# Designing a Minibinder for a Type I Restriction-Modification Specificity Domain

A binder for this site must cover a largely helical surface on which aromatic and aliphatic side chains lie among serines and charged groups. Burying the nonpolar parts releases water, but any polar group covered along the way needs a new partner. The target is a bacterial type I restriction modification DNA specificity domain-containing protein, and the binder is a 69-residue chain with three helices. The structures and effects described here come from computation, so they are plausible predictions that remain unverified.

Target sequence: MAFETLYSKAGEGGTPTTSNTEFYDNGSIPFIKIDDLSNKYLSANKDYITELGLKKSSAWLIPTHSIIYSNGATIGAISINKYPVCTKQGILGIVPNTNIDVEFLYYFMQSSYFQKEVERVVTEGTMKTAYLKDINHIKCPIPDLDRQKEISHLLSVLSLKEDVERQLLQKYQIQKQYLLRKMFI

Starting binder: SNMTLFEIVEELAKIAAEEARENGIGTADEIEKLVESFMEGLNDDVGLSDDEYFYNFMIMEYLVKKALQ

Computed backbone of the complex, before any changes:
Amino acid sequence: MAFETLYSKAGEGGTPTTSNTEFYDNGSIPFIKIDDLSNKYLSANKDYITELGLKKSSAWLIPTHSIIYSNGATIGAISINKYPVCTKQGILGIVPNTNIDVEFLYYFMQSSYFQKEVERVVTEGTMKTAYLKDINHIKCPIPDLDRQKEISHLLSVLSLKEDVERQLLQKYQIQKQYLLRKMFI
Amino acid sequence: SNMTLFEIVEELAKIAAEEARENGIGTADEIEKLVESFMEGLNDDVGLSDDEYFYNFMIMEYLVKKALQ
């Protein structure tokens, strides 16, 4: 399937004019930058724009449970939003179709297959960019929805298990350090 | 008892991650080549369809990357 057949809406965001404080002060609309794309699901956001900033820019409100994907600067940074958000330019919002599981798409777009296909369409210039119009032609081997959900569920469970095990080990190391310090009075 | 294909891929991912740690493998290209080596061995043993190969490659690669974080 071509990538463009996987979504109902996709596009880059936009940055409201930064010198105009009316676009930012007391804003309530989450405004996503590349540093926010570190977790599977977007965490608490620190940047916001106003309704006026949204209206007067190329920003658009990305609905909940969409892919948020960096297609410039740090190509490939990816998250899923839990609430409607806007993004800066160079970050795509991708609203999946109903036959596409957003979590499966999150994992698929991190595969070396997809990353290599994106790299093949990167435009050389002042900054590397993979434009959506070119990404749209990437052939995506997508299974039926039941298989998508099976794969995404298994990966999510195992990823959580790995995270929990790492956190427990980290806590044991901290506790061990503390006890050793107390023993050396 | 018989392990499922996914259970085999999960175990191979753990072995691959440990090999990556021992040999200082960490770049995306290095991990892909390591996963390819394990997937070729698995395919030789069990015979995978093209779709099975692709999806289990994606799964193993993700699990190895996750383990090395």

Below, residues numbered above 100 belong to the target, and all others to the binder. Each variant is made from, and compared with, the best design so far.

## 1. F57Q

F57Q is predicted to bind worse than the starting design. F57, on helix 3, only grazes the target's S112, yet with glutamine there the binder has no reliable modelled position on the target. So slight a contact does not explain the result, though the ring may help support the binder's own fold.

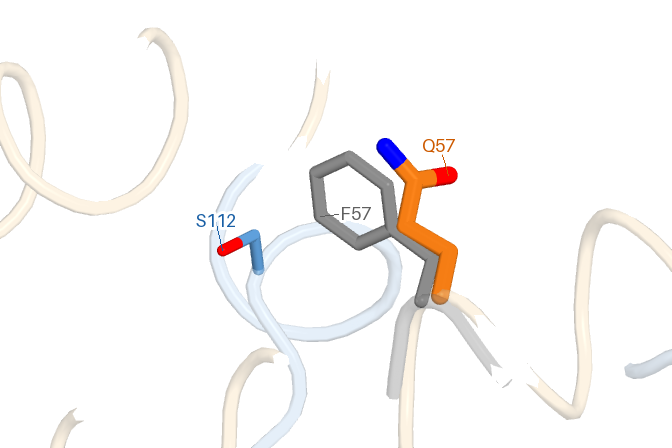
F57Q near the target's S112, with the old side chain in gray, the new one in orange and target residues in blue. In every panel, a dashed line is a polar contact in that particular model; only those that persist from model to model count as bonds in the text.

## 2. E32S/I59Y/Y62M

E32S/I59Y/Y62M gives a predicted loss. In the starting design, E32 on helix 2 forms a salt bridge with the target's K116. On helix 3, I59 rests against I151 and L155, and Y62 against Y107 and L155. The variant removes a charge and reshapes both side chains that flank L155. Its placement is uncertain, and no single mutation can be blamed.

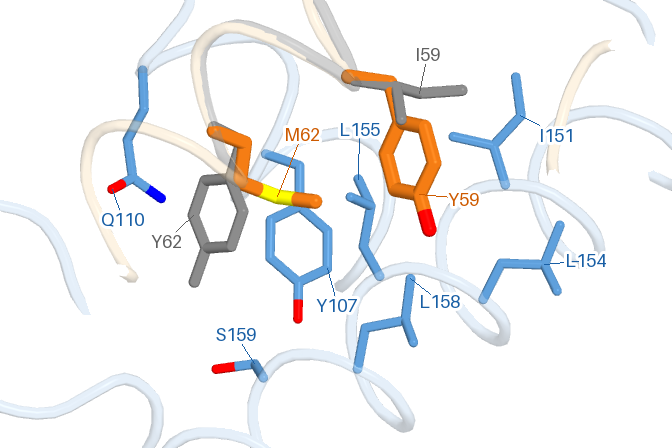
Y62M and I59Y, laid onto the earlier design's pose, with target residues including Y107, I151 and L155.

## 3. E61N/L63M/K65L

Predicted affinity is lower for E61N/L63M/K65L, all on helix 3. E61 originally hydrogen-bonds to both the backbone and the side chain of the target's S112. L63 lies against L155 and L158, while K65 brushes Q110 and Q115. Asparagine is shorter than glutamate and uncharged, so it may fail to reproduce the bonds to S112. That remains an inference, since three residues change and no clear binding arrangement emerges.

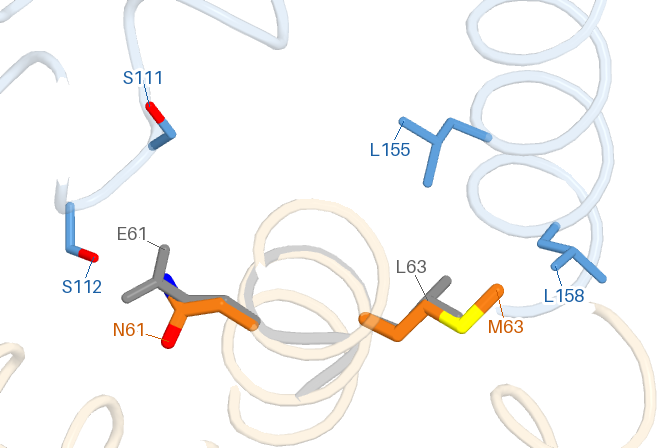
L63M and E61N, laid onto the earlier design's pose, with the target's S111, S112, L155 and L158.

## 4. F6Y/I59L/E61Y

F6Y/I59L/E61Y is predicted to be damaging. F6, on helix 1, touches the target's L154 and here acquires a hydroxyl. I59 keeps its size but changes its branching beside I151 and L155. E61Y looks the most drastic, putting a bulky ring where a carboxylate met S112, but the variant does not dock convincingly and the three effects cannot be separated.

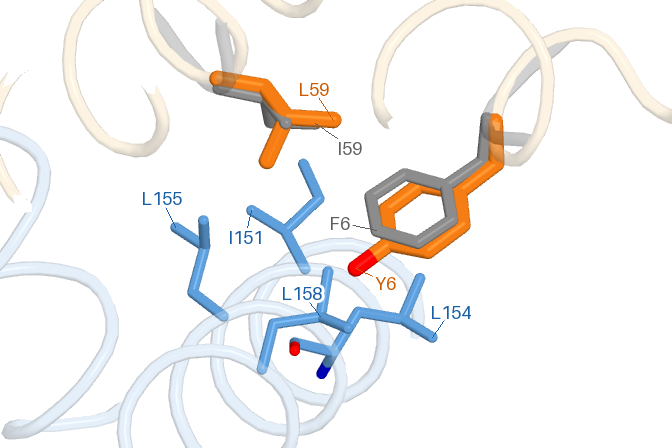
F6Y and I59L, laid onto the earlier design's pose, with the target's I151, L154, L155 and L158.

## 5. E32R/Y62L/K66S

E32R/Y62L/K66S is expected to bind worse. E32R turns the acidic partner of the target's K116 into a like charge, and Y62L removes the ring lying against Y107 and L155. K66, near the end of helix 3, originally hydrogen-bonds to S159 and pairs with D163, a salt bridge that serine cannot make. Any of these changes could contribute, and there is no dependable model of the new interface.

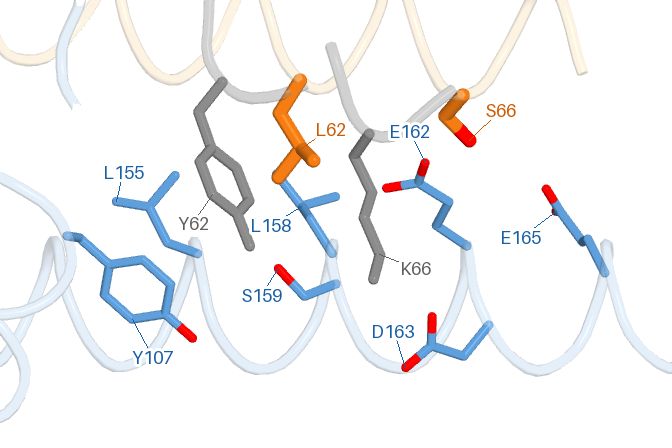
Y62L and K66S with target residues including Y107, L155, S159 and D163.

## 6. Y55N

Y55N lowers predicted affinity and leaves the binder's placement unresolved. Y55, on helix 3, lies against the target's P141, P143 and I151 and hydrogen-bonds to the backbone of P141. Asparagine can form hydrogen bonds too, but it is short and offers little nonpolar surface. The likely cost is the broad ring that covers the two prolines.

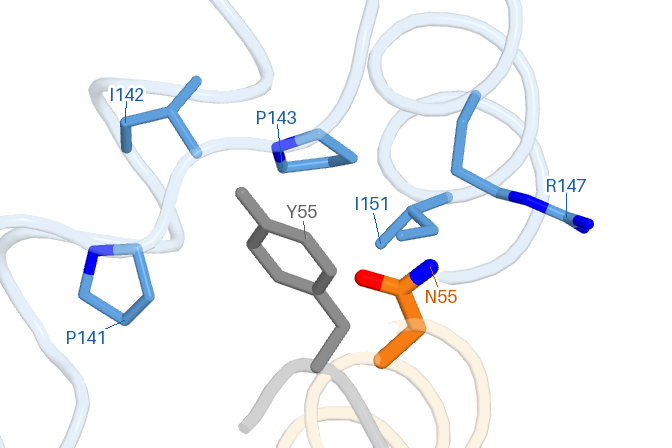
Y55N with the target's P141, I142, P143, R147 and I151.

## 7. E10M

E10M is predicted to be tolerated, with no real change. On helix 1, glutamate and methionine both lie against the target's L158. Elsewhere, K66 is no longer close to the like-charged R166. Making this contact more hydrophobic apparently adds little, and the starting design remains the best so far.

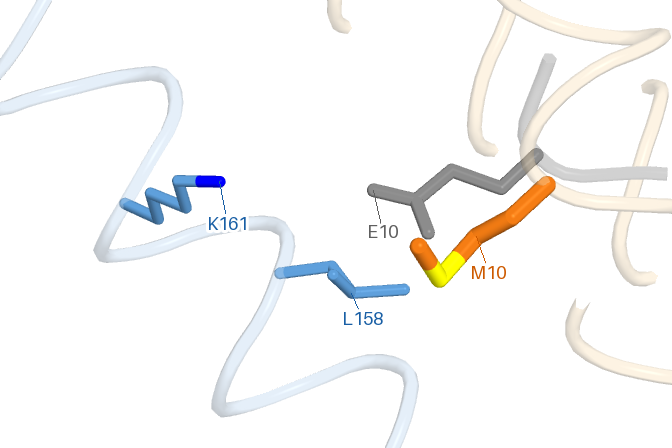
E10M beside the target's L158 and K161.

## 8. F54I

F54I brings a predicted loss. F54, on helix 3, sits against the target's F108, Y113 and P141, while the isoleucine variant finds no trustworthy position. Hydrophobicity alone seems insufficient here. A shorter, branched side chain probably cannot match the fit of a flat ring against aromatic residues and a proline.

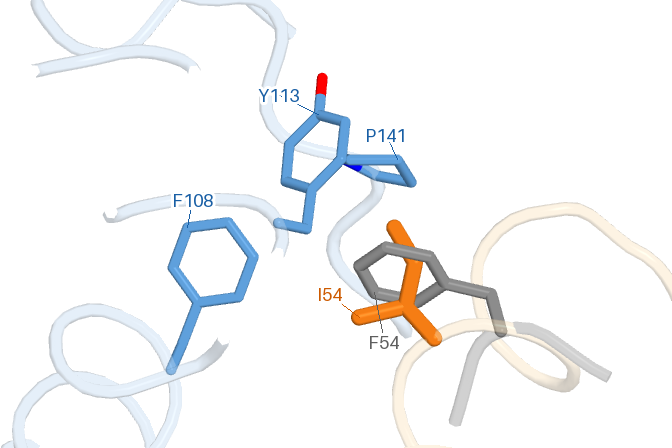
F54I with the target's F108, Y113 and P141.

## 9. E40S

E40S is predicted to bind better. Position 40, on helix 2, makes no lasting contact with the target as either residue, so contacts do not account for the gain. Removing a negative charge from a strongly acidic binder might ease repulsion within it. E40S is carried forward as the best design so far.

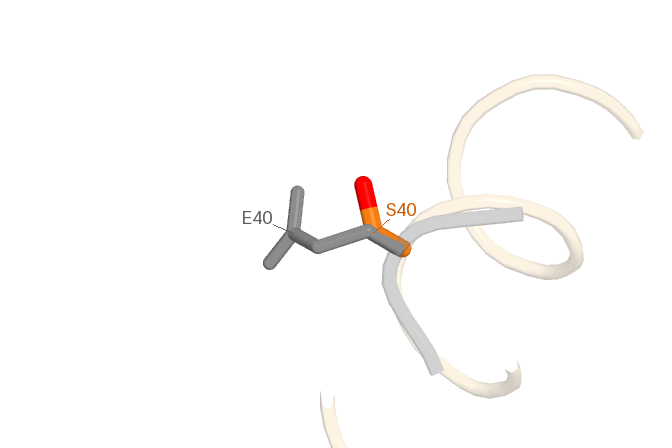
E40S, with no target residue close enough to be drawn.

## 10. F6D/E10A/D51E

F6D/E10A/D51E produces a large predicted gain. On helix 1, F6 touches the target's L154 and L158 in the preceding design, whereas D6 touches only L154. A10 barely reaches L158, which E10 lay against. Position 51, on helix 3, has no steady target contact before or after. Meanwhile, I59 adds L154 to its partners and K66 loses its hydrogen bond to S159.

Smaller side chains on helix 1 may let helix 3 settle more closely against the target, but no mutation can be credited alone. All three are kept.

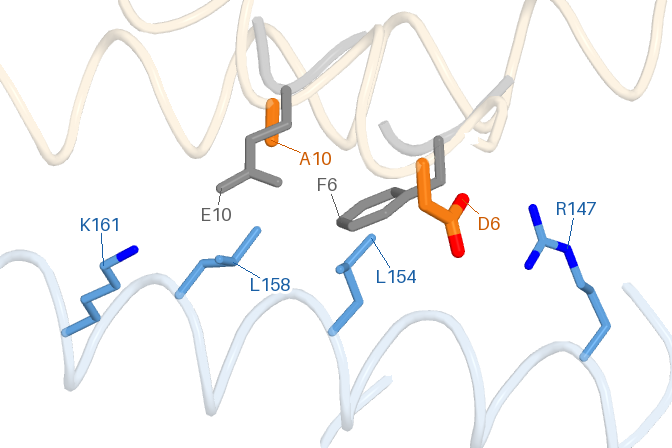
F6D and E10A with the target's R147, L154, L158 and K161.

## 11. I8R

Predicted affinity is far higher with I8R. Neither isoleucine nor arginine at this helix 1 position stays in contact with the target, but the binder's E52 now forms a salt bridge with the target's R147. The effect appears indirect. Arginine suits helices and offsets some of the binder's negative charge, which might favor a better-fitting conformation. I8R joins the best design so far.

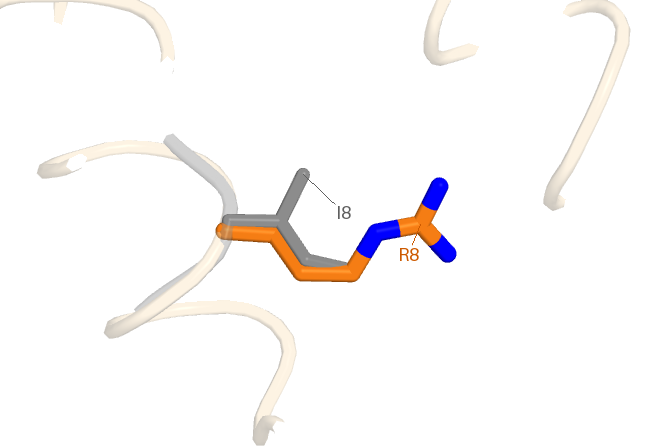
I8R, with no target residue close enough to be drawn.

## 12. I15E

I15E leaves predicted affinity about the same. Like position 8, position 15 lies on helix 1 without a steady target contact in either form. Replacing an isoleucine with a charged residue away from the interface is therefore no general recipe for improvement. The mutation is not kept.

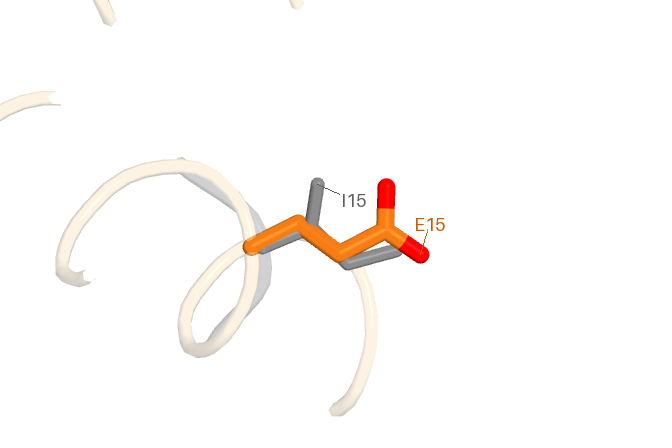
I15E, with no target residue close enough to be drawn.

## 13. A67V

A67V is predicted to be neutral. At the end of helix 3, alanine only skims the target's E162 and R166. Valine rests against E162, and a backbone hydrogen bond to R166 appears. Contacts at such a polar margin probably compete with water and yield little, so A67 stays.

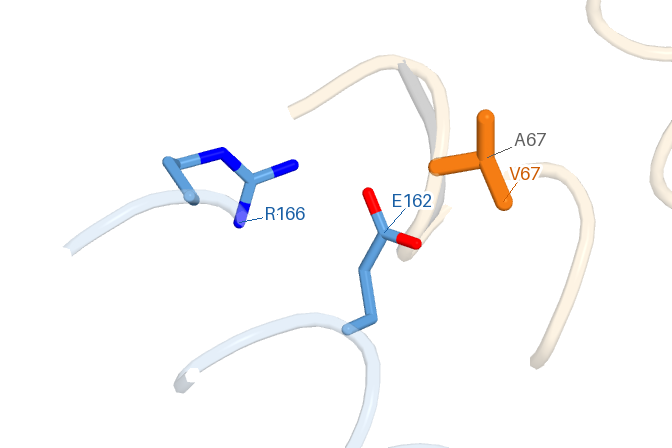
A67V beside the target's E162 and R166.

## 14. D6E/E32P/L63A

D6E/E32P/L63A is predicted to bind worse. E6 still touches the target's L154. P32 stays against S112 but gives up the salt bridge to K116, and proline can distort a helix. A63 loses the leucine's contact with L155 and scarcely reaches L158.

New hydrogen bonds from Y62 to S159 and from K65 to the Q110 backbone do not make up the difference. Lost nonpolar packing and strain in helix 2 are both plausible causes, and the variant is set aside.

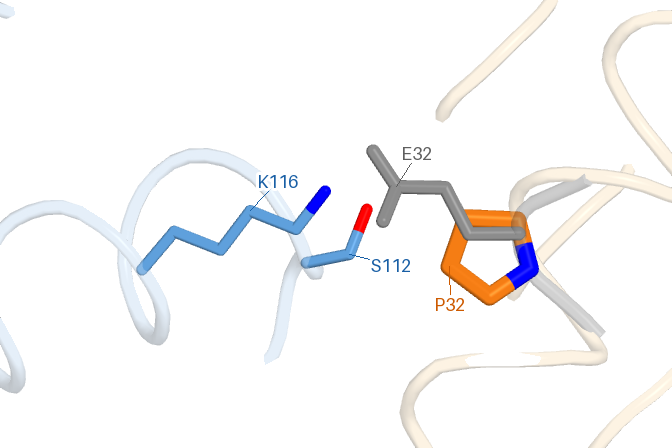
E32P near the target's S112 and K116.

## 15. K66H

K66H makes no appreciable difference to predicted affinity. Histidine replaces the lysine's salt bridge to the target's D163 with a hydrogen bond and adds one to the backbone of S159. Packing against S159 and E162 persists, as does the backbone bond to R166. One set of polar interactions seems to substitute for another, and K66 is retained.

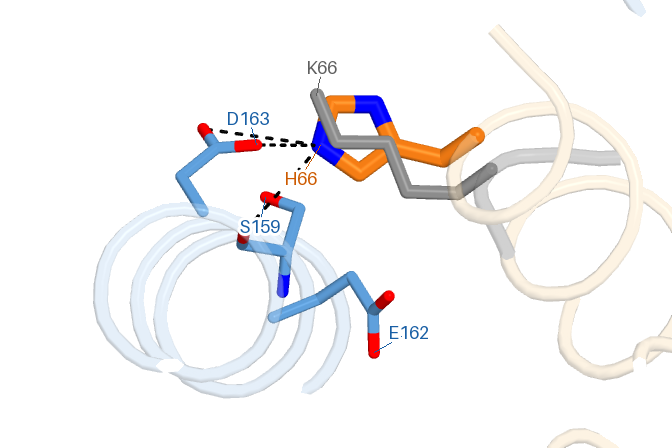
K66H with the target's S159, E162 and D163.

## 16. E32A

E32A is predicted to be tolerated, without a gain. Alanine loses the salt bridge to the target's K116 and only brushes S112, while K65 picks up a hydrogen bond to the Q110 backbone. The salt bridge thus appears dispensable in this design, and its removal alone is unlikely to explain variant 14. The best design so far keeps E32.

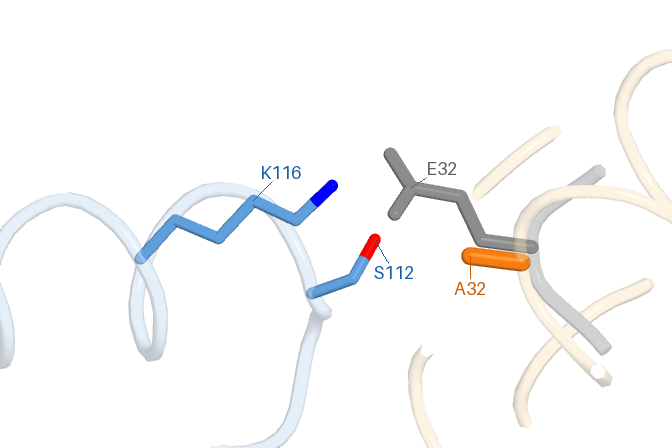
E32A near the target's S112 and K116.

## 17. E61M

E61M causes a large predicted loss. The glutamate's hydrogen bonds to the backbone and side chain of the target's S112 disappear, methionine makes no steady target contact, and the binder adopts a different pose. Methionine is similar in length but lacks the carboxylate, suggesting that these bonds fix the position of helix 3. The variants containing E61N and E61Y fit this reading, although both carry other mutations.

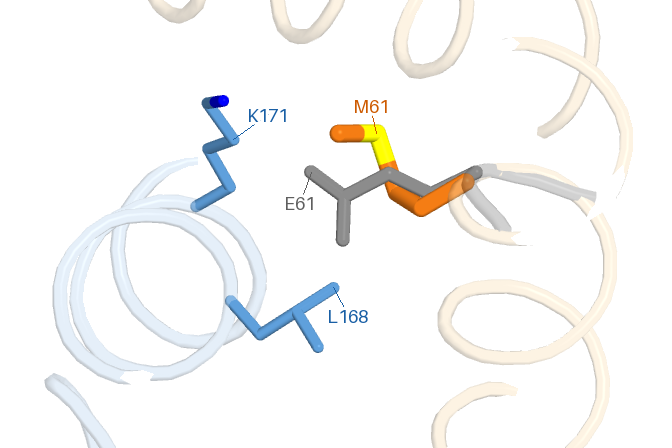
E61M, with the old binder laid onto the new pose and the target's L168 and K171 drawn.

## 18. K14R/Y55W/N56E

K14R/Y55W/N56E is predicted to bind about as well as the best design so far. Position 14, on helix 1, has no steady target contact either way. W55 loses the tyrosine's hydrogen bond to the target's P141, but keeps its packing partners and also reaches F104, F108 and I142. N56 barely meets R147, whereas E56 forms a salt bridge with it.

The binder's D6 also pairs with R147, though it now lies near the like-charged E150. E52 loses its bridge to R147, and M58 its contact with F104. The new interactions seem largely to replace old ones, and the variant is not adopted.

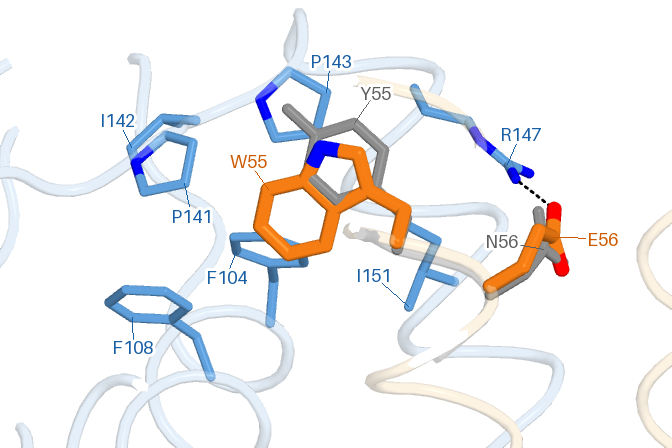
Y55W and N56E with target residues including F104, F108, P141 and R147.

## The resulting design

The best design overall carries F6D/I8R/E10A/E40S/D51E. It is predicted to bind far better than the starting design, and its interface is modelled with confidence.

Final binder: SNMTLDERVAELAKIAAEEARENGIGTADEIEKLVESFMSGLNDDVGLSDEEYFYNFMIMEYLVKKALQ

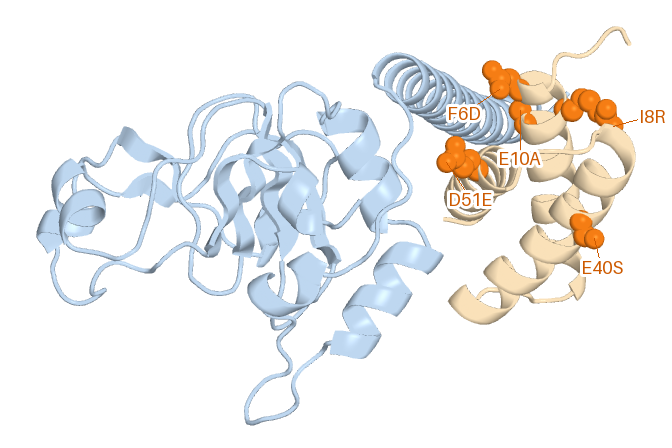
The final complex, with the target in pale blue, the binder in pale orange and side chains that differ from the start as orange spheres.

## What this target wants from a binder

The predictions favor an interface carried by helix 3, with a carboxylate at binder position 61 to hydrogen-bond with the target's S112. They favor an aromatic ring at 54 against F108, Y113 and P141, and another at 55 against P141, P143 and I151, where tryptophan is tolerated in one combined variant. M58, I59, Y62 and L63 complete the nonpolar face over F104, Y107, F108, I151, L154, L155 and L158. Keeping them is prudent, although none is varied alone.

The margins allow more freedom. Lysine or histidine at 66 can meet the target's D163, an acidic residue at 52 or 56 can pair with R147, and position 32 accepts alanine. The predicted gains come from variants with smaller side chains at 6 and 10 or changes away from the interface, so those positions deserve attention too.

The predictions argue against replacing the carboxylate at 61 with a nonpolar group, and against giving up the rings at 54, 55 or even the lightly contacting 57. Extra contacts at the margins should not be assumed to help.